Biochemist: The target is a thioredoxin family protein: MEIQLLYFEDCPSWQNALSNLRTVLKEIDLNIEINLREVKSDKEAQETKFLGSPSFQLNGQDFWHEERQSYWMNCRVYITPEGLKGWPTIEILRQKLVELITDKENIK

The starting nanobody, numbered sequentially along its chain, is: QLQLVESGGGLVQAGGSLRLSCTASGSVRNRGWFRQGPGKEREFVAYILWGSGDTYYADSVKGRFTISRDNAKNTLYLQMNSLKSEDTAVYYCAALADDDFDSSVWGKGTRVTVSS

Here is the predicted structure of the unmutated complex.
């Protein structure tokens, strides 16, 4: 079980996203390795179905799956109760991680 | 300093239409619409993804509202059709400036009142 954080260098929010992810993993006492992956081309964005920087994937599937017409290197915007942000809040990440872990336990 | 100015709000009968506009004073990529109804928390309405132009809507407005943009005029639009009384709210434009990723920049809002 592996979490990837995909990012694009020109969208610097990935550092805040990584900090929040580490905080949540510690909070729920989950010792999962986080792998950083820089997306360096639009071709790679198509291959990984990159939804913009930063993105989180569990075993290659984005935390918040979206159907898109195309994929490229760009910044991702997260919709939060506080408005538009370049990364998900701790509360949003906590809720999604708990949901995904519960789902994986059931899928086994 | 990035400033957002909404316009186009007003009083409309249920079933009617309004078009909201949001003009930005500077360069912005990421813009969307939120609203706050009487006694309610602010909620997401619509967002348009910079670059691809893909659109996202709250379930409550899907099929009735359309977000669009005119990059030459630095303006975001919200076309609201088939309006219902529950659409009554102050509508806000929100943007995430390219240099400020901590929080949204908000307009002052434009009031929409839908009478039955």
């Amino acid at each position: 079980m592996e979490i990837q954080l995909l990012y694009f260098e020109d969208c610097p929010s990935w550092q805040n996203a990584l900090s929040n992810l580490r905080t949540v993993l510690k909070e729920i006492d989950l010792n999962i390795e986080i792998n950083l992956r820089e997306v360096k081309s639009d071709k790679e964005a198509q291959e990984t179905k990159f939804l913009g920087s930063p993105s989180f994937q569990l075993n290659g599937q984005d935390f918040w799956h979206e159907e898109r017409q195309s994929y490229w290197m760009n910044c991702r915007v997260y919709i939060t109760p506080e408005g538009l942000k370049g990364w998900p809040t701790i509360e949003i990440l906590r809720q999604k991680l708990v949901e995904l872990i519960t789902d994986k336990e059931n899928i086994k | 300093q990035l400033q957002l100015v909404e316009s186009g709000g007003g009083l409309v009968q249920a079933g009617g239409s309004l078009r909201l506009s949001c003009t930005a004073s500077g360069s912005v990529r990421n813009r969307g619409w939120f609203r706050q109804g009487p006694g309610k928390e602010r909620e997401f309405v619509a967002y348009i993804l910079w670059g691809s132009g893909d659109t996202y809507y709250a379930d409550s407005v899907k099929g009735r509202f359309t977000i669009s943009r005119d990059n030459a005029k630095n303006t975001l639009y919200l076309q609201m059709n088939s309006l219902k009384s529950e659409d009554t709210a102050v509508y806000y434009c929100a943007a995430l400036a390219d240099d400020d990723f901590d929080s949204s920049v908000w307009g002052k809002g434009t009031r929409v009142t839908v009478s039955s």

Structural biologist: Every structure and effect on binding here is computationally predicted, not measured.

Biochemist: What happens with R31->L and G51->D in the nanobody?

Structural biologist: R31 only grazes target L84, and G51 grazes target W72. The mutant ranks about level with the start, which remains our baseline. Neither new residue makes a consistent contact, and binder L49 loses its contact with target R68, so these interactions seem to contribute little.

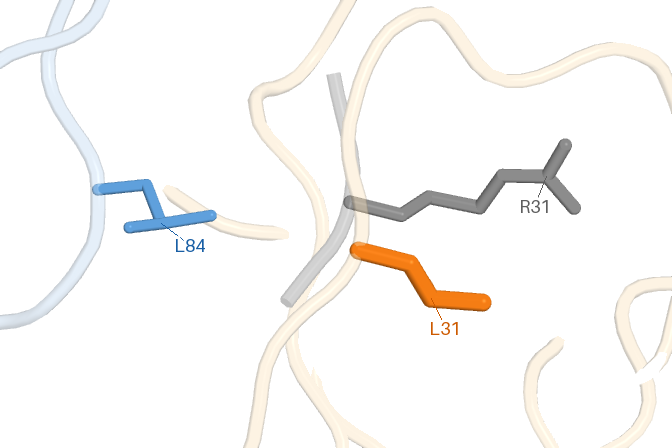
R31->L beside target L84, with the old side chain in gray, the new one in orange and the target in blue. Throughout, dashed lines are the polar contacts of just the one model drawn; only those that persist from model to model count as bonds in the text.

Biochemist: How about S104->Y?

Structural biologist: S104 hydrogen-bonds to the backbone of target L84. With tyrosine, the nanobody is predicted to bind far worse. It has no reliable placement on the target, but a likely explanation is that a large ring cannot fit where a short hydroxyl reaches the backbone.

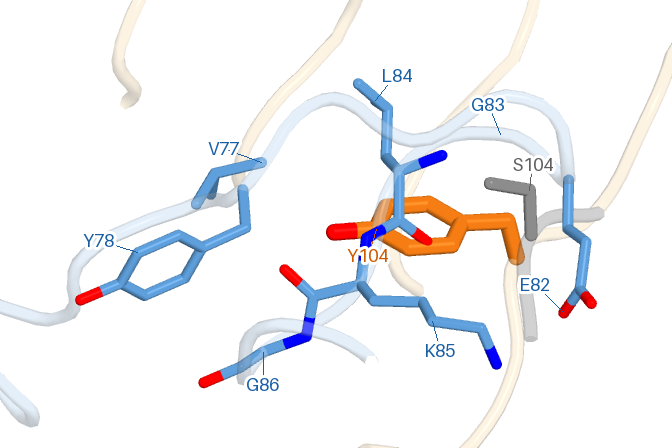
S104->Y overlaid on the baseline pose, near target V77, Y78 and E82 through G86.

Biochemist: What does A95->M do?

Structural biologist: A95 has only a marginal contact with target L84. The mutant ranks far lower, and its binding geometry is uncertain. Methionine may be too long for this spot, crowding either the interface or the nanobody's own fold.

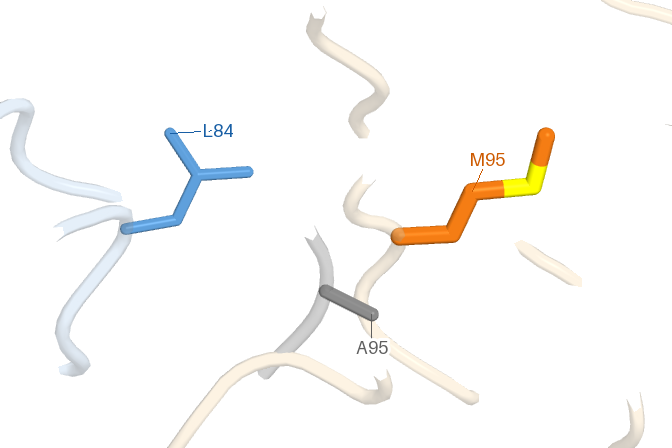
A95->M next to target L84.

Biochemist: And R31->N together with S104->G?

Structural biologist: R31 skims target L84, while S104 bonds to that residue's backbone. The pair is predicted to destabilize the complex, with no dependable pose to inspect. Glycine has no hydroxyl to offer, which could explain the loss, though asparagine may share responsibility.

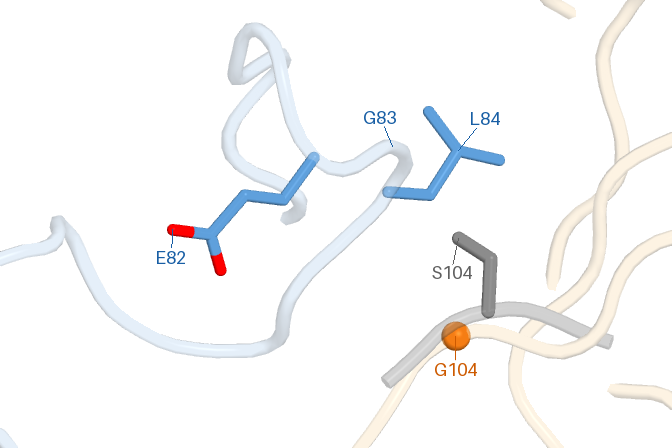
S104->G beside target E82, G83 and L84.

Biochemist: What about G51->E on its own?

Structural biologist: G51 lies just within reach of target W72. Predicted binding is essentially unchanged, so the baseline stays. The glutamate merely brushes target N74. Since the mutant with aspartate here is also neutral, this position probably lies at the rim, where a charge can remain in water.

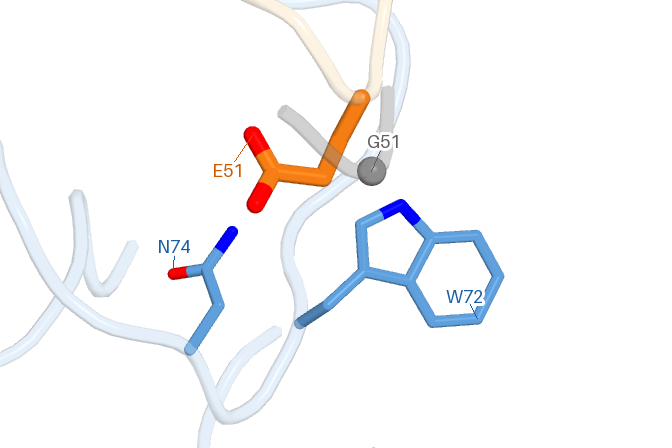
G51->E with target W72 and N74.

Biochemist: Suppose we combine D54->S and Y56->D?

Structural biologist: D54 lightly touches target R68 and Q69. Y56 hydrogen-bonds to target E66 and R68 and rests against E66. This mutant ranks lower, and its contacts cannot be assigned reliably. Aspartate lacks tyrosine's reach and could repel E66, but its effect is not separated from the serine's.

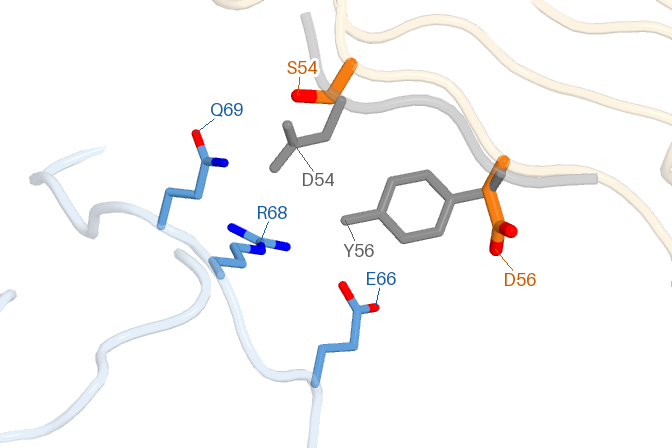
Y56->D and D54->S near target E66, R68 and Q69.

Biochemist: How do Y47->F and L96->D fare?

Structural biologist: Y47 lies against target V77 and L84, and L96 against target L84 and K85. The prediction is worse binding, without a well-defined arrangement of the partners. Putting a charge on that largely nonpolar surface is plausibly costly, and losing the tyrosine hydroxyl may matter too.

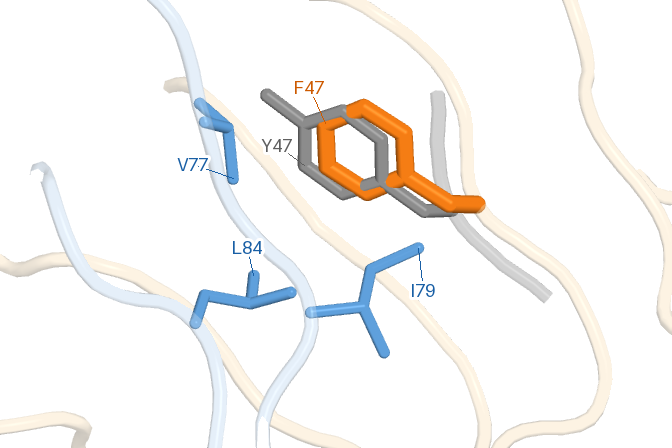
Y47->F with target V77, I79 and L84.

Biochemist: What if L96->Y comes with F101->G?

Structural biologist: L96 contacts target L84 and K85, while F101 sits against target P12 and W87. The combination ranks below the baseline. No trustworthy pose emerges, so I can only infer that tyrosine crowds the leucine's site, that glycine gives up packing and loosens the loop, or both.

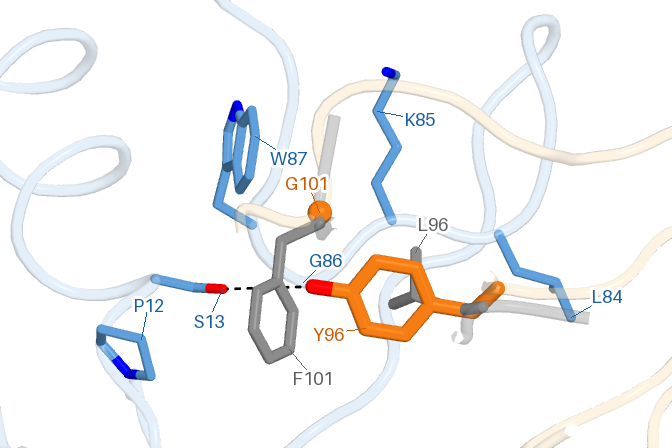
L96->Y and F101->G among target P12, S13 and L84 through W87.

Biochemist: And G51->I with D54->L?

Structural biologist: Both original residues make glancing contacts, G51 with target W72 and D54 with target R68 and Q69. The mutant is predicted to bind worse, and where it sits is unclear. Those faint contacts don't explain the drop, although branched isoleucine might strain a turn that glycine accommodates.

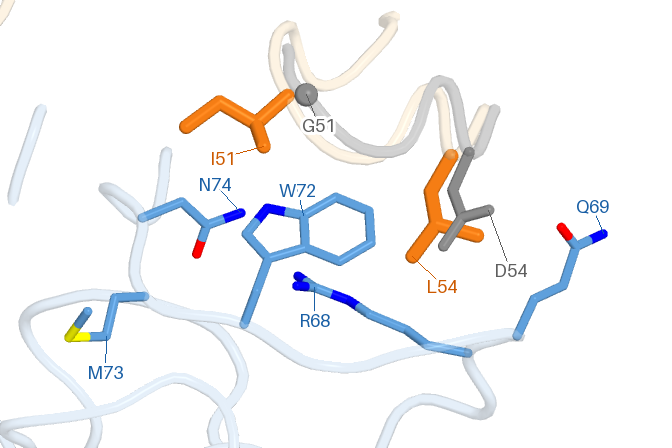
D54->L and G51->I overlaid on the baseline pose, near target R68, Q69 and W72 through N74.

Biochemist: What comes of R29->Y plus N30->A?

Structural biologist: R29 has no persistent contact, and N30 rests on target V77. This mutant ranks higher and becomes the baseline. Y29 hydrogen-bonds to the backbone of target C75 and packs against C75 and V77, while A30 just brushes target V77 and L84. Binder L49 gains contact with V77 and binder F101 with C75, whereas L49 leaves target R68 and binder Y56 loses its hold on target E66. Tyrosine's ring and hydroxyl seem well suited to a nonpolar patch beside exposed backbone, but neither substitution is assessed alone.

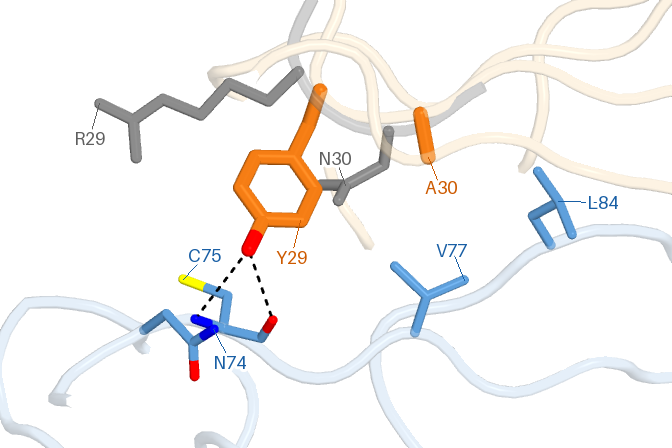
R29->Y and N30->A with target N74, C75, V77 and L84.

Biochemist: From that baseline, what does L96->I do?

Structural biologist: L96 now nestles against target V77, L84 and K85. Isoleucine is predicted to destabilize the complex. It keeps those partners, and binder S104 gains contact with target G83, but the backbone hydrogen bond between binder F101 and target G86 disappears. Branching closer to the main chain may shift the loop enough to break it.

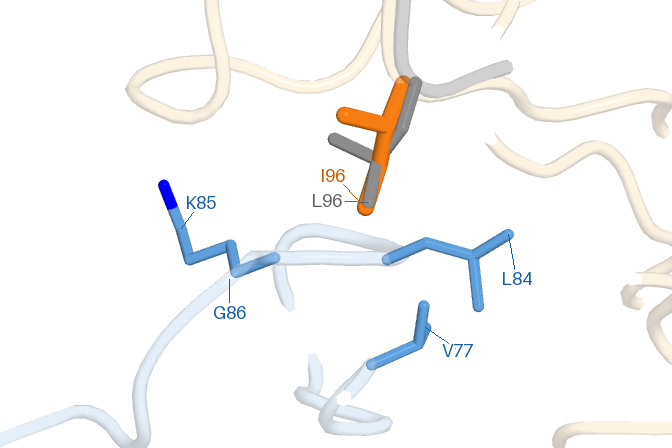
L96->I among target V77, L84, K85 and G86.

Biochemist: How about A30->I and Y47->L?

Structural biologist: A30 grazes target V77 and L84, and Y47 covers both of those plus target I79. The ranking falls sharply, and the mutant cannot be placed with confidence. Hydrophobicity alone is apparently insufficient: leucine may fail to replace the broad ring, and isoleucine may overfill the alanine's space.

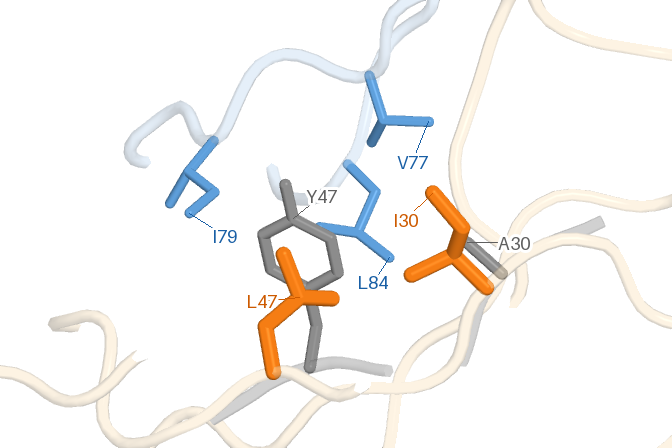
Y47->L and A30->I beside target V77, I79 and L84.

Biochemist: And A30->V with F101->Y?

Structural biologist: A30 has those same light contacts. F101 packs against target C75 and G86 and shares a backbone hydrogen bond with G86. This pair is predicted to bind worse. V30 sits more fully on target V77 and L84, and Y101 preserves the phenylalanine's interactions, but binder L96 loses V77. Valine might displace that leucine, or the added hydroxyl might be poorly accommodated; the contacts don't settle it.

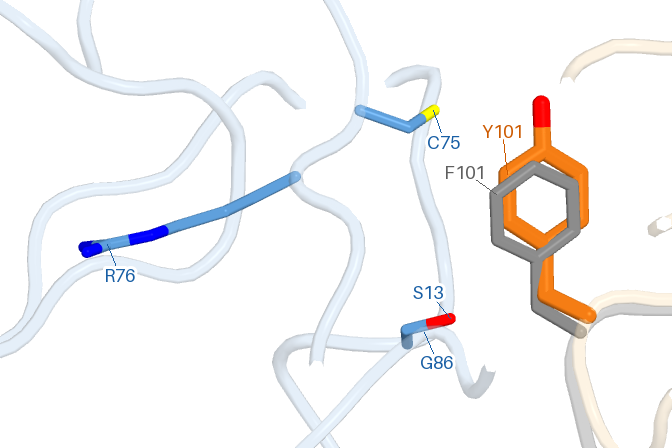
F101->Y near target S13, C75, R76 and G86.

Biochemist: What is the effect of L96->D with F101->L?

Structural biologist: L96 engages target V77, L84 and K85, and F101 engages target C75 and G86. Together the substitutions are predicted to destabilize the complex greatly. D96 only skims target L84, K85 and G86, and L101 hardly reaches target N16 and W87, with its backbone bond to G86 gone. Binder Y29 adds packing and a hydrogen bond to target N74, but that apparently cannot compensate for loosening both anchors.

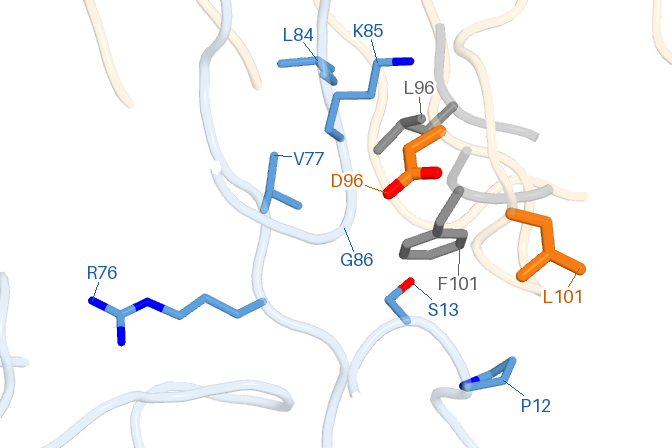
L96->D and F101->L with target P12, S13, R76, V77 and L84 through G86.

Biochemist: Where does A97->S land?

Structural biologist: A97 has no regular partner on the target. The mutant ranks about the same, and the baseline keeps alanine. Serine finds no partner either, so a small change here probably leaves the interface undisturbed.

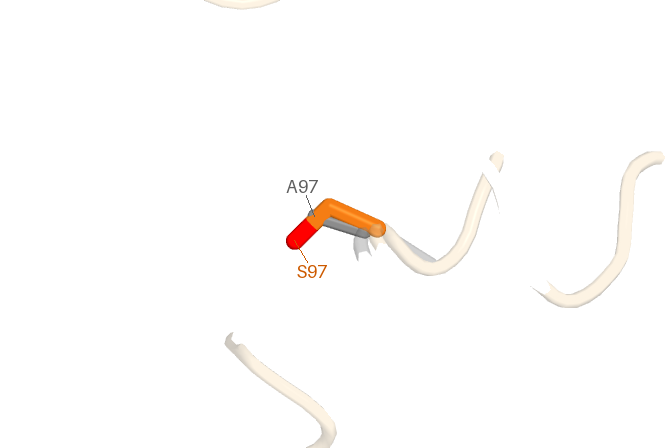
A97->S, with no target residue close enough to draw.

Biochemist: What about R31->M?

Structural biologist: R31 still only grazes target L84. Methionine is predicted to bind better, so it joins the baseline. Its contact with L84 is just as marginal, which leaves the gain unexplained. Simply removing the charge is not an established answer, since the earlier leucine and asparagine mutants, each carrying another substitution, show no benefit.

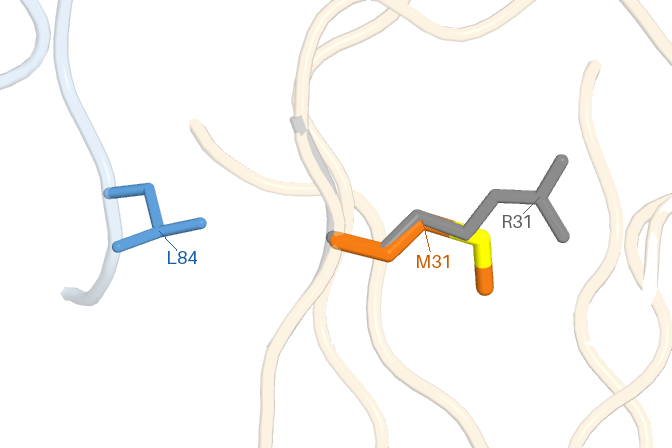
R31->M next to target L84.

Biochemist: How do D54->I and D102->E compare with that baseline?

Structural biologist: D54 has no lasting contact at this point. D102 makes a backbone hydrogen bond and a salt bridge with target K85 and leans on target W87. The pair is predicted to stabilize the complex, and both are carried forward. I54 packs against target R68 and W72, while E102 keeps the hydrogen bond and W87 contact but loses the salt bridge.

Elsewhere, binder Y47 gains a hydrogen bond to the backbone of target V77, binder A30 settles onto V77, and binder S52 meets W72, although binder F34 leaves target I79. Isoleucine may help by covering the tryptophan ring and the arginine's nonpolar stem. It cannot take sole credit, though, and the earlier mutant with leucine here alongside G51->I ranks lower.

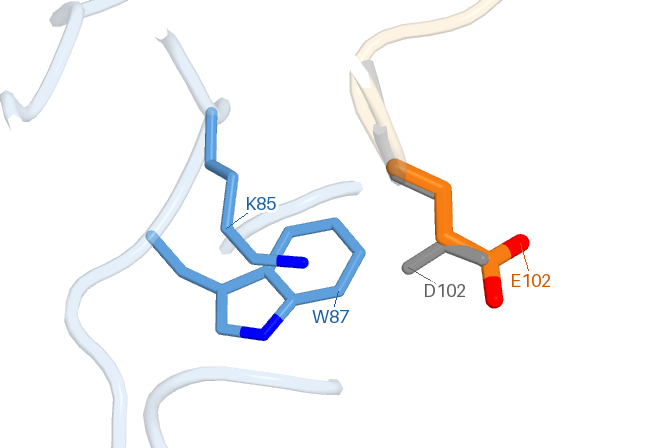
D102->E beside target K85 and W87.

Biochemist: What happens with Y47->W and S104->T?

Structural biologist: Y47 bonds to the backbone of target V77 and covers target V77, I79 and L84. S104 bonds to the L84 backbone. The mutant ranks lower. W47 retains the packing but not the hydrogen bond, while T104 bonds to the backbones of target E82 and L84 and touches target G83. Binder Y56 gains I79, but binder A30, S52 and I54 lose target V77, W72 and R68, respectively. The extra bulk may nudge the nanobody out of its close fit.

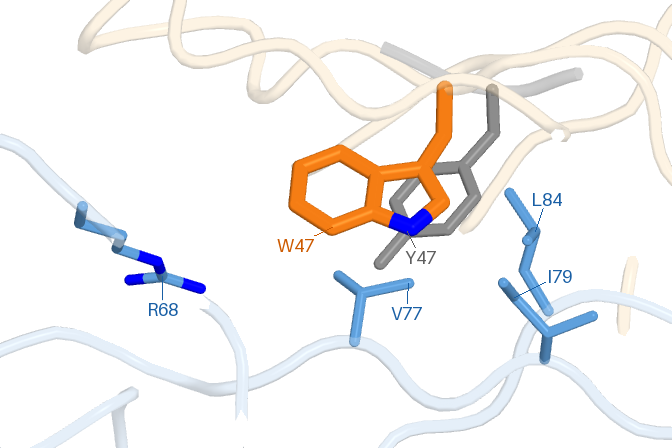
Y47->W with target R68, V77, I79 and L84.

Biochemist: Which design ranks highest overall?

Structural biologist: The one carrying R29->Y, N30->A, R31->M, D54->I and D102->E, which is predicted to bind far better than the start: QLQLVESGGGLVQAGGSLRLSCTASGSVYAMGWFRQGPGKEREFVAYILWGSGITYYADSVKGRFTISRDNAKNTLYLQMNSLKSEDTAVYYCAALADDDFESSVWGKGTRVTVSS

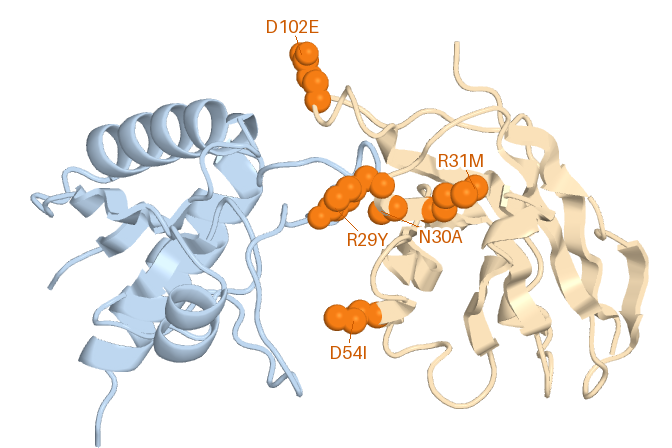
The whole final complex, with the target in pale blue, the binder in pale orange and side chains that differ from the start as orange spheres.

Biochemist: So what does this target want from a binder?

Structural biologist: The predictions favor closely fitted nonpolar cover for target V77, I79 and L84, supported by hydrogen bonds to the target's loop backbone. On the binder, that means tyrosines at 29 and 47, which both pack and bond, leucine at 96, phenylalanine at 101 against target C75 and G86, and a small serine at 104. Binder F34, F44 and W106 add aromatic contacts, though they are never varied.

The favored design also presents I54 and Y56 to the patch formed by target E66, R68 and W72, and E102 to target K85 and W87. It has a small alanine at 30 and methionine at 31. Many of these preferences come from paired substitutions, so individual contributions remain uncertain.

Acidic residues at binder position 51 and serine at 97 appear tolerated. The predictions disfavor bulky side chains at 95 or 104 and even isoleucine at 96, along with combinations that put aspartate or tyrosine at 96, enlarge A30, or replace Y47, Y56 or F101.